# Changes to a nanobody directed at a cyanobacterial phosphopantetheinyl transferase

The target is a protein from Cyanobacteriota that contains a 4'-phosphopantetheinyl transferase domain.

Target sequence: MDAVWSWWSIPSTQRRVLVAHITQPPTRADQRALSDSLTCRMFADAGQMVTADDIGRTIYGKPQLRNSPLHHSISNTGSLSIGVVGPDPIGIDVEVLDRPLRLASELLKRRMFASAAEATDCLEHWTLIQAWTAKEAVLKAAGLGLGGGLANVTIAPDGAAAWLHGSRYSLYLWTQEGFSVAVAEGIRG

Starting binder, a 126-residue nanobody: QVQLQESGGGLVMTGGSLRLSCAVSGRDADNAITAWFRQAPGKEREFVSGMNWFTGKTYSADSVKDRFTISRDKTKNTVYLQMNSLKPEDTAVYYCAASQLSFVLGLLPSGRLQYWGQGTQVTVSS

Here is the predicted structure of the unmutated complex.
């Protein structure tokens, strides 16, 4: 009995994300098993039976199913794992909102933003963690993960969209239970 | 479930001051935005002032920005609206609203607010 399962609504939609709360720090093997369980549970909710053997990964580590038209994404932080499924390329990221960050330094800003002007504009509206969460979700939706570079993502002023290399992603950026959460969704290629 | 409770409304003379409170409760009280709206008789509900909970950044409608100030008390999970130099046209029901979604405050449409209080009457007399 290592996880407590729940669903969180994506605000202002009828869509939802699957959440696993864990009472103890996971080993690496536990983390993989939890991610596989998240995948199986959320695909069952979407009407598709999936086993751990059906789950692969891209060269950037993004989870991928061989024989499904559906996309999914998983994120983990501390004692929480979260996942989402959708018909288009999709990414989810979750971060502890009130995490103390040494990385709120100039080094982190330089890695997250293409210019000081972008950083200033973005941080007028979002905390550094919230901006990080949104940009990570977009990179995941693009299938790039950390290799895609956070500075290449621009968050639209209304927080409902983002851009990466000229492509637009729908964005939901919200807070729940002390976490910053983002879901980004592209257009089927 | 998130609940919002306004208080502090009442009758006040033109030129007076009043402070409204919005207490936020519930397990999902981690709201990114808290805002005040108002509705005068026969008018549509309009934005008054809002706050990003985590950055502390605020934004107020032009009609009130020199007179009204929004603030917060994180320990009480409460947002305040200090209203100074009140005018008869400020007479309205004032609503507190909140959202988990993180928006730019100047683009804050009422339709994106998830939670609403019941409202508190403010009446400004001559």
């Amino acid at each position: 009995m290592d996880a407590v399962w729940s669903w969180w609504s994506i605000p202002s939609t009828q869509r939802r994300v699957l959440v696993a709360h864990i009472t103890q720090p996971p080993t690496r093997a536990d983390q993989r098993a939890l991610s596989d369980s998240l995948t199986c549970r959320m695909f069952a909710d979407a009407g598709q039976m999936v086993t751990a053997d059906d789950i692969g990964r891209t060269i950037y580590g993004k989870p991928q199913l061989r024989n499904s038209p559906l996309h999914h994404s998983i994120s983990n932080t501390g004692s929480l794992s979260i996942g989402v499924v959708g018909p288009d390329p999709i990414g989810i990221d979750v971060e502890v909102l009130d995490r103390p960050l040494r990385l709120a330094s100039e080094l982190l800003k330089r890695r997250m933003f293409a210019s000081a002007a972008e950083a200033t504009d973005c941080l007028e509206h979002w905390t550094l963690i919230q901006a990080w969460t949104a940009k990570e979700a977009v990179l995941k939706a693009a299938g790039l993960g950390l290799g895609g570079g956070l500075a290449n993502v621009t968050i639209a002023p209304d927080g409902a969209a983002a851009w990466l290399h000229g492509s637009r992603y729908s964005l939901y950026l919200w807070t729940q239970e002390g976490f910053s959460v983002a879901v980004a969704e592209g257009i089927r290629g | 479930q998130v609940q919002l409770q306004e208080s502090g409304g009442g009758l006040v003379m033109t030129g007076g001051s009043l402070r409204l409170s919005c207490a936020v409760s519930g397990r999902d009280a981690d709201n990114a935005i808290t805002a005040w709206f108002r509705q005068a008789p026969g008018k549509e509900r309009e934005f008054v002032s809002g706050m990003n909970w985590f950055t502390g950044k605020t934004y107020s409608a032009d009609s009130v920005k020199d007179r009204f100030t929004i603030s917060r008390d994180k320990t009480k999970n409460t947002v305040y609206l200090q209203m100074n130099s009140l005018k008869p046209e400020d007479t309205a029901v004032y609503y507190c609203a909140a959202s988990q979604l993180s928006f730019v405050l100047g683009l804050l449409p009422s339709g994106r607010l998830q939670y609403w209080g019941q409202g508190t009457q403010v009446t400004v007399s001559s």

The target site spans a strand (Leu171 to Gln176), a partly helical stretch (Leu123 to Gln130) and nearby loops. Numbering runs sequentially along each chain and follows no antibody scheme. None of these binders has been made or assayed; all structures and outcomes are computed. Each trial modifies the current lead, the best design so far.

Trial 1. S102G removes a CDR3 side chain that hydrogen-bonds to target Gln130 and rests against Leu173, while its backbone bonds to Trp126 and Leu173. The predicted call is worse, and the change is dropped. The variant cannot be placed reliably on the target. Glycine may sacrifice packing and loosen a backbone that must hold its shape.

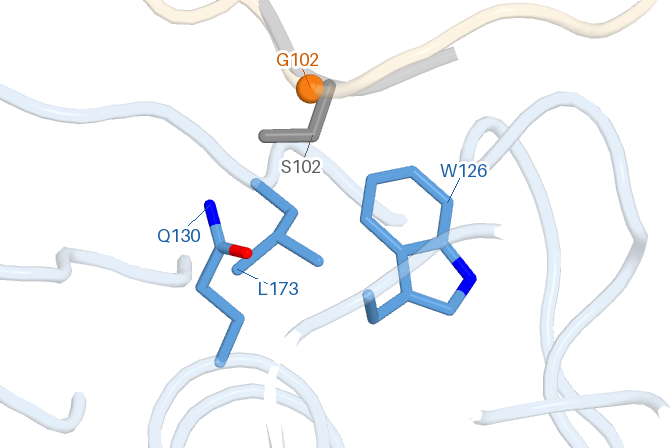
S102G is shown with target Trp126, Gln130 and Leu173; close-ups colour the old side chain gray, the new one orange and target residues blue. Each close-up shows one of several predicted models, with close polar atoms joined by dashes; the text counts only contacts that most of the models share.

Trial 2. A32G shortens a CDR1 residue that grazes target Thr175, and K57R replaces a CDR2 lysine salt-bridged to target Glu124. In this variant, the modelled interaction is weakened, so neither change is kept. No dependable arrangement emerges. Arginine preserves the charge, so its shape or the flexibility of glycine could be responsible.

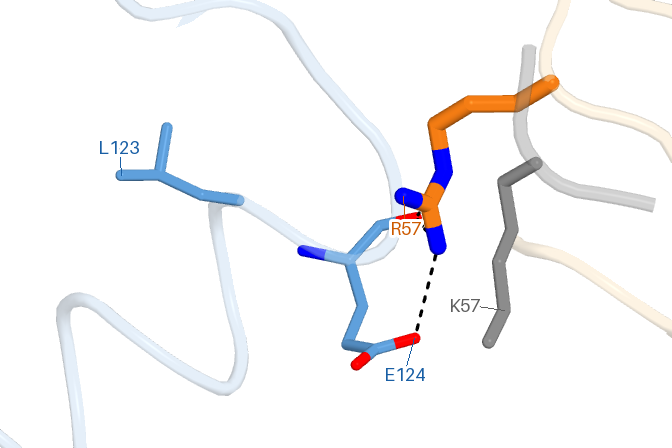
K57R is shown with target Leu123 and Glu124.

Trial 3. S102V replaces the serine bonded to target Gln130, and R112W replaces a CDR3 arginine that brushes target Ser12, Asp158 and Ala160. Upon these changes, the complex is predicted to form less readily, and both are discarded. The new contacts are uncertain. A bulky aromatic may suit this partly polar edge poorly, but the two effects cannot be separated.

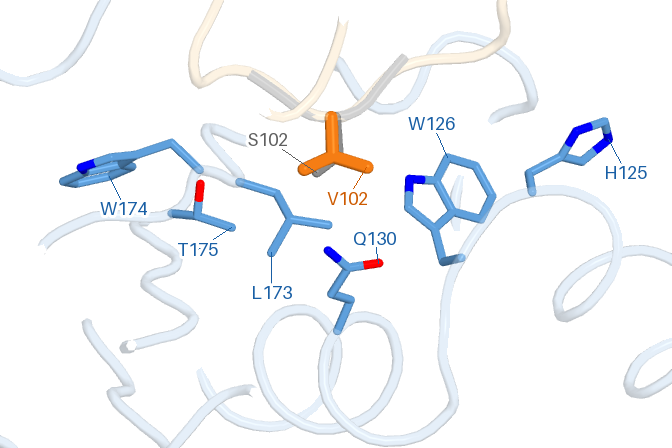
S102V is shown among target Trp126, Gln130, Leu173 and Trp174.

Trial 4. The binder is changed by F54D and T55I in CDR2, where Phe54 lies against target Leu97 and Thr175, and Thr55 against Trp126 and Thr127. What follows is a predicted impairment of binding, and the starting design stays. The model offers no firm placement. Exchanging an aromatic ring for a charge beside leucine is plausibly costly, although isoleucine may also contribute.

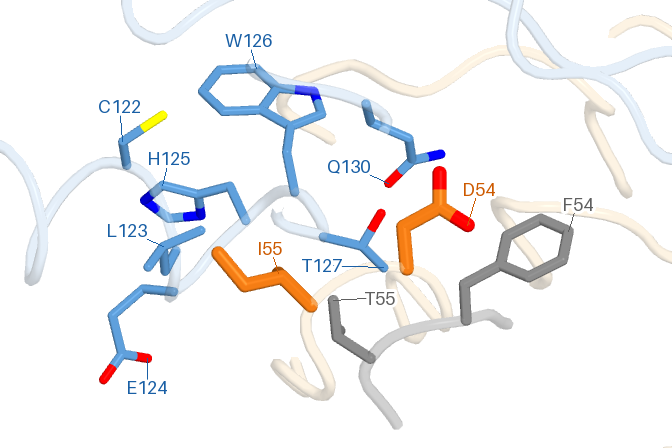
F54D and T55I are laid onto the earlier design's pose, near target His125, Trp126, Thr127 and Gln130.

Trial 5. D30H alters a CDR1 aspartate that hydrogen-bonds to target Thr175 and the Glu177 backbone, and F103D alters a CDR3 phenylalanine in light contact with target Trp126 and Asp158. When both enter the current lead, computed binding declines, so they are dropped. The geometry is unresolved. Histidine might break the bond to Glu177, or the new aspartate might repel Asp158.

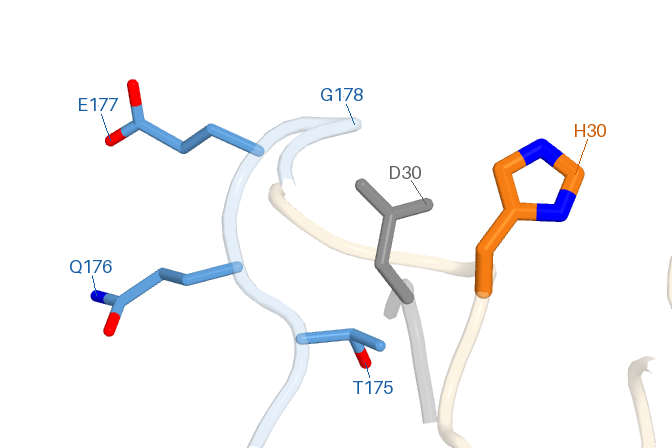
D30H is shown beside target Thr175 through Gly178.

Trial 6. T55V swaps a hydroxyl for a methyl group on the residue lying against target Trp126 and Thr127. The predicted call is better, and the variant becomes the current lead. Val55 keeps both contacts and adds target His125. Elsewhere, binder Arg112 now meets target Ala160, and binder Gln114 meets target Pro11. Since size is nearly unchanged, this patch probably prefers a nonpolar surface.

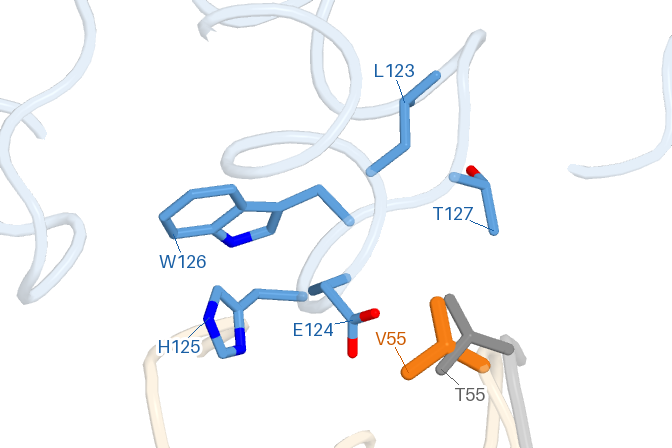
T55V is shown with target His125, Trp126 and Thr127.

Trial 7. F103R puts a positive charge where phenylalanine skims target Trp126 and Asp158. In this variant, the predicted interaction is weakened, and the current lead stands. No trustworthy placement results, and the earlier contacts do not explain the loss. The nearby acidic residue is apparently not enough to favor arginine in this design.

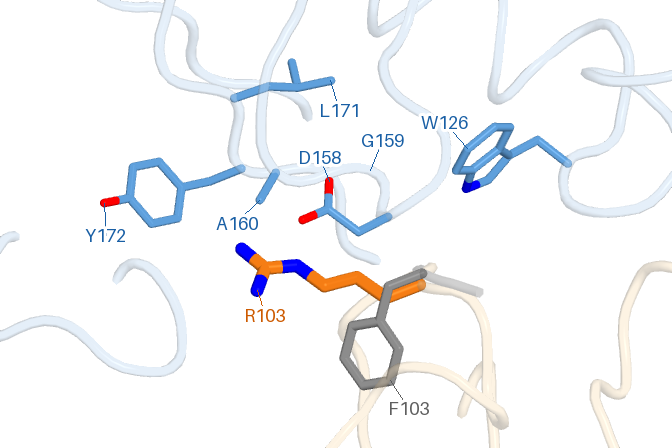
F103R is shown near target Trp126, Asp158 and Ala160.

Trial 8. V55H and K57N replace the valine that meets target His125, Trp126 and Thr127 and the lysine paired with target Glu124. Upon these changes, the complex is expected to form far less readily, and both are rejected. Its structure is uncertain. Histidine is larger and more polar than valine, and asparagine cannot form a salt bridge, so either could matter.

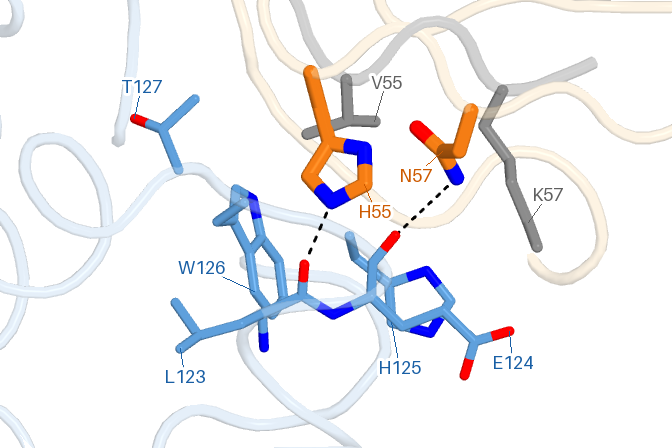
V55H and K57N are shown along target Leu123 through Thr127.

Trial 9. The binder is changed by F54L and F103R, removing one ring from target Leu97 and Thr175 and another from the fringe of Trp126 and Asp158. Modelled binding is impaired, and the pair is dropped. No reliable contacts can be assigned. F103R is already unfavorable alone in this background, so the effect of leucine remains unclear.

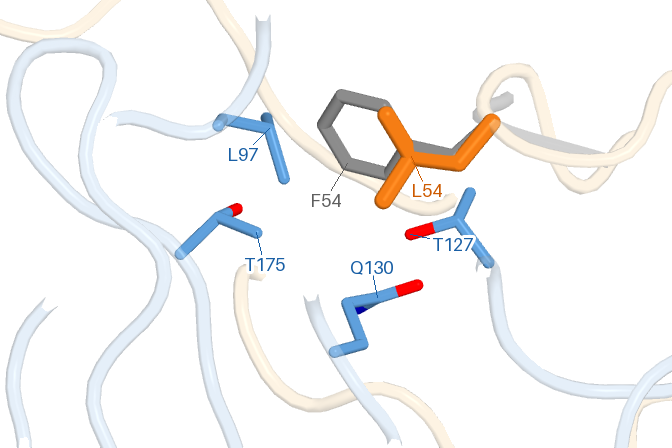
F54L is shown with target Leu97, Thr127, Gln130 and Thr175.

Trial 10. L101R replaces a CDR3 leucine resting on target Pro11. When it is introduced, predicted binding declines sharply, so leucine stays. The variant finds no convincing position on the target. A long, charged side chain is probably a poor substitute for hydrophobic contact with the proline ring.

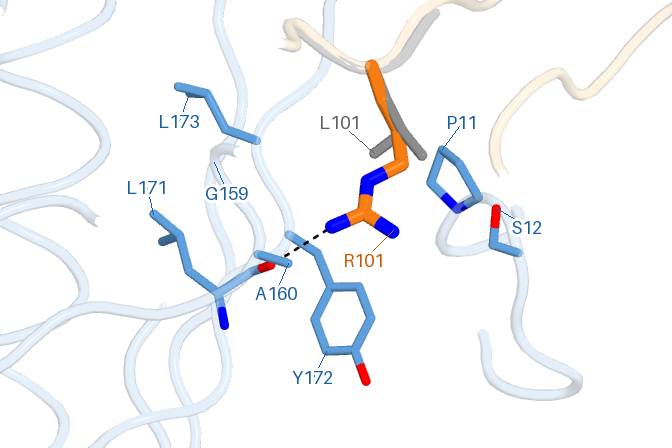
L101R is shown near target Pro11, Ser12 and Leu171 through Leu173.

Trial 11. V104P and L107K alter CDR3, where Val104 contacts target His125, Trp126 and Pro157, and Leu107 contacts Pro157 and Asp158. The computed call is better, and both are carried forward. Pro104 sits against target His125, Trp126 and Asp158, while Lys107 has no lasting partner. Binder Asp30 loses its bond to the target Glu177 backbone. Proline may stiffen the loop and lysine may suit an exposed position, but neither is tested alone.

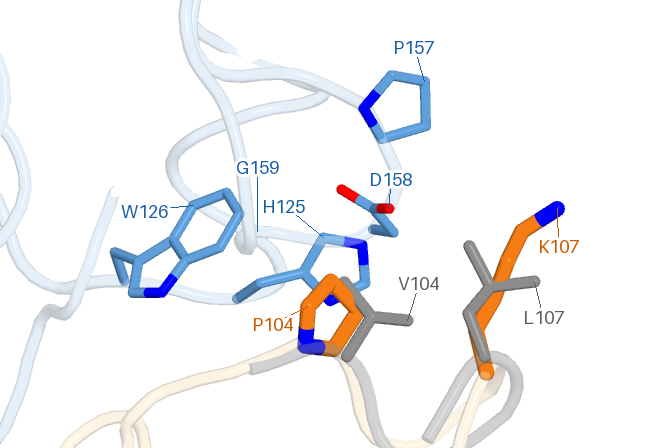
V104P and L107K are shown with target His125, Trp126, Pro157 and Asp158.

Trial 12. V55T restores threonine where valine meets target His125 and Trp126, and R112D replaces an arginine now hydrogen-bonded to the target Asp158 backbone. In this variant, the modelled interaction is greatly weakened, and neither change survives. The contacts are unresolved. The reversion probably undoes the gain of trial 6, and aspartate may additionally repel Asp158.

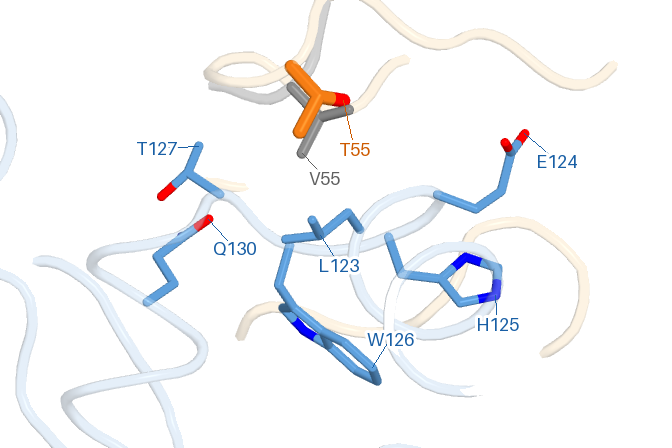
V55T is shown with target His125, Trp126, Thr127 and Gln130.

Trial 13. A29D and N31V alter two CDR1 residues that lack consistent target contacts. Upon these changes, the complex is predicted to form more readily, and both join the current lead. Asp29 lies against target Glu177 and forms a backbone-to-backbone hydrogen bond with Gly178, while Val31 only grazes target Thr175. Binder Asp30 regains its bond to target Glu177 and meets Gln176. Binder Phe54 reaches target Gln130, although binder Gln114 leaves target Pro11. Together, the changes may seat CDR1 better at the end of the target strand.

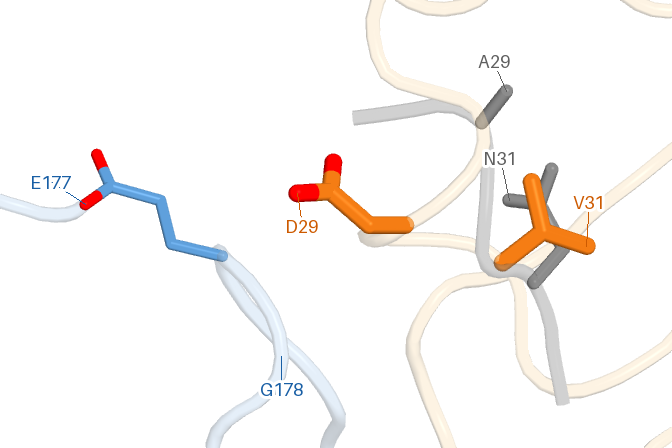
A29D and N31V are shown by target Glu177 and Gly178, with the old binder laid onto the new pose.

Trial 14. The binder is changed by Q100D and R112K. Gln100, in CDR3, contacts target Pro11 and Trp174 and hydrogen-bonds to Thr175 and Gln176, whereas Arg112 now only brushes target Asp158 and Ala160. A large predicted impairment follows, and both changes are discarded. No clear binding mode remains. Aspartate may be too short to reproduce glutamine's bonds and costly to bury, though a role for lysine cannot be excluded.

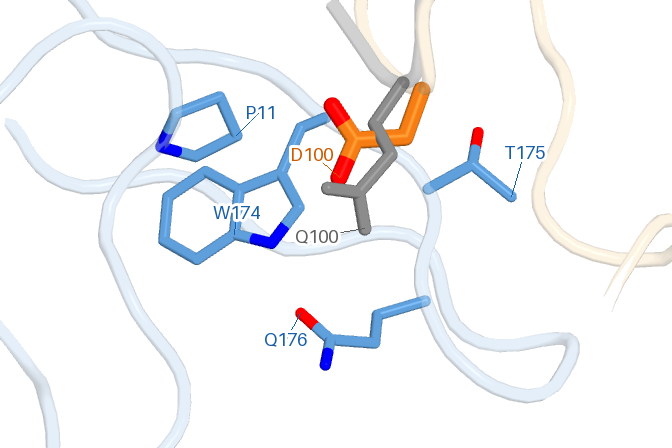
Q100D is laid onto the earlier design's pose, with target Pro11, Trp174, Thr175 and Gln176.

Trial 15. S102V and F103R replace the serine that engages target Trp126, Gln130 and Leu173 and the phenylalanine that skims target Trp126 and Asp158. When both enter the current lead, predicted binding improves, and they are kept. Val102 gives up the Gln130 bond, retains both backbone bonds and nestles among target Trp126, Leu173 and Trp174. Arg103 meets target Ala160, and the backbone of binder Asp30 gains a bond to target Thr175. Added packing may outweigh the lost hydroxyl. Both changes appear in earlier unfavorable variants, so their value probably depends on their partners or on the intervening changes.

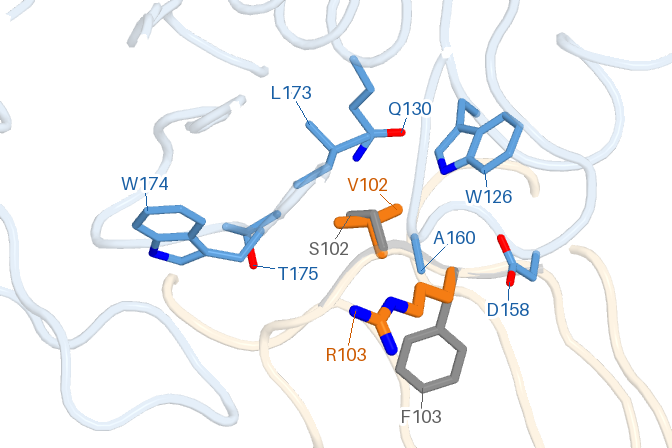
S102V and F103R are shown with target Trp126, Gln130, Ala160, Leu173 and Trp174.

The best design overall carries A29D, N31V, T55V, S102V, F103R, V104P and L107K. It is predicted to bind far better than the starting design, with a confidently modelled interface.

Final sequence: QVQLQESGGGLVMTGGSLRLSCAVSGRDDDVAITAWFRQAPGKEREFVSGMNWFVGKTYSADSVKDRFTISRDKTKNTVYLQMNSLKPEDTAVYYCAASQLVRPLGKLPSGRLQYWGQGTQVTVSS

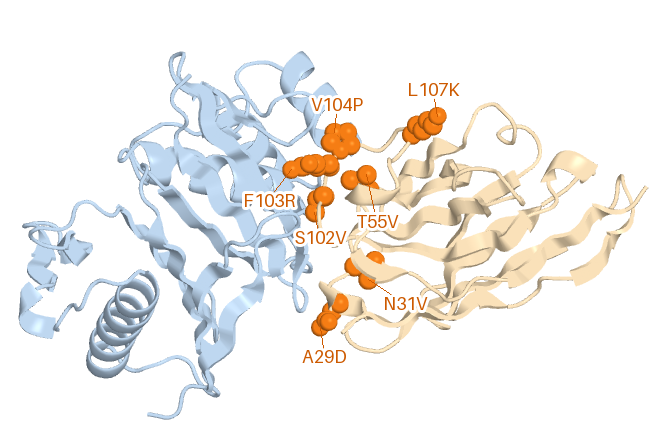
The final complex is shown with the target pale blue, the binder pale orange and side chains that differ from the start as orange spheres.

The predictions favor a binder that hydrogen-bonds along the target strand and the loop after it, with nonpolar packing alongside. Binder Gln100 and Val102 pair with the backbone of target Thr175 and Leu173, respectively. Binder Asp29 and Asp30 extend the bonding to target Glu177 and Gly178, and binder Arg27 forms a salt bridge with Glu177. For packing, the favored design places leucine at 101 against target Pro11, an aromatic ring at 54 against target Leu97, and compact nonpolar residues at 55, 102 and 104 around target Trp126.

Single changes argue against glycine at binder position 102, arginine at 101 and threonine in place of valine at 55. Paired changes suggest, less firmly, avoiding aspartate at 54, 100, 103 and 112. Arginine at 103 is disfavored alone but accepted alongside Val102 and Pro104, so that position is best judged together with its neighbors.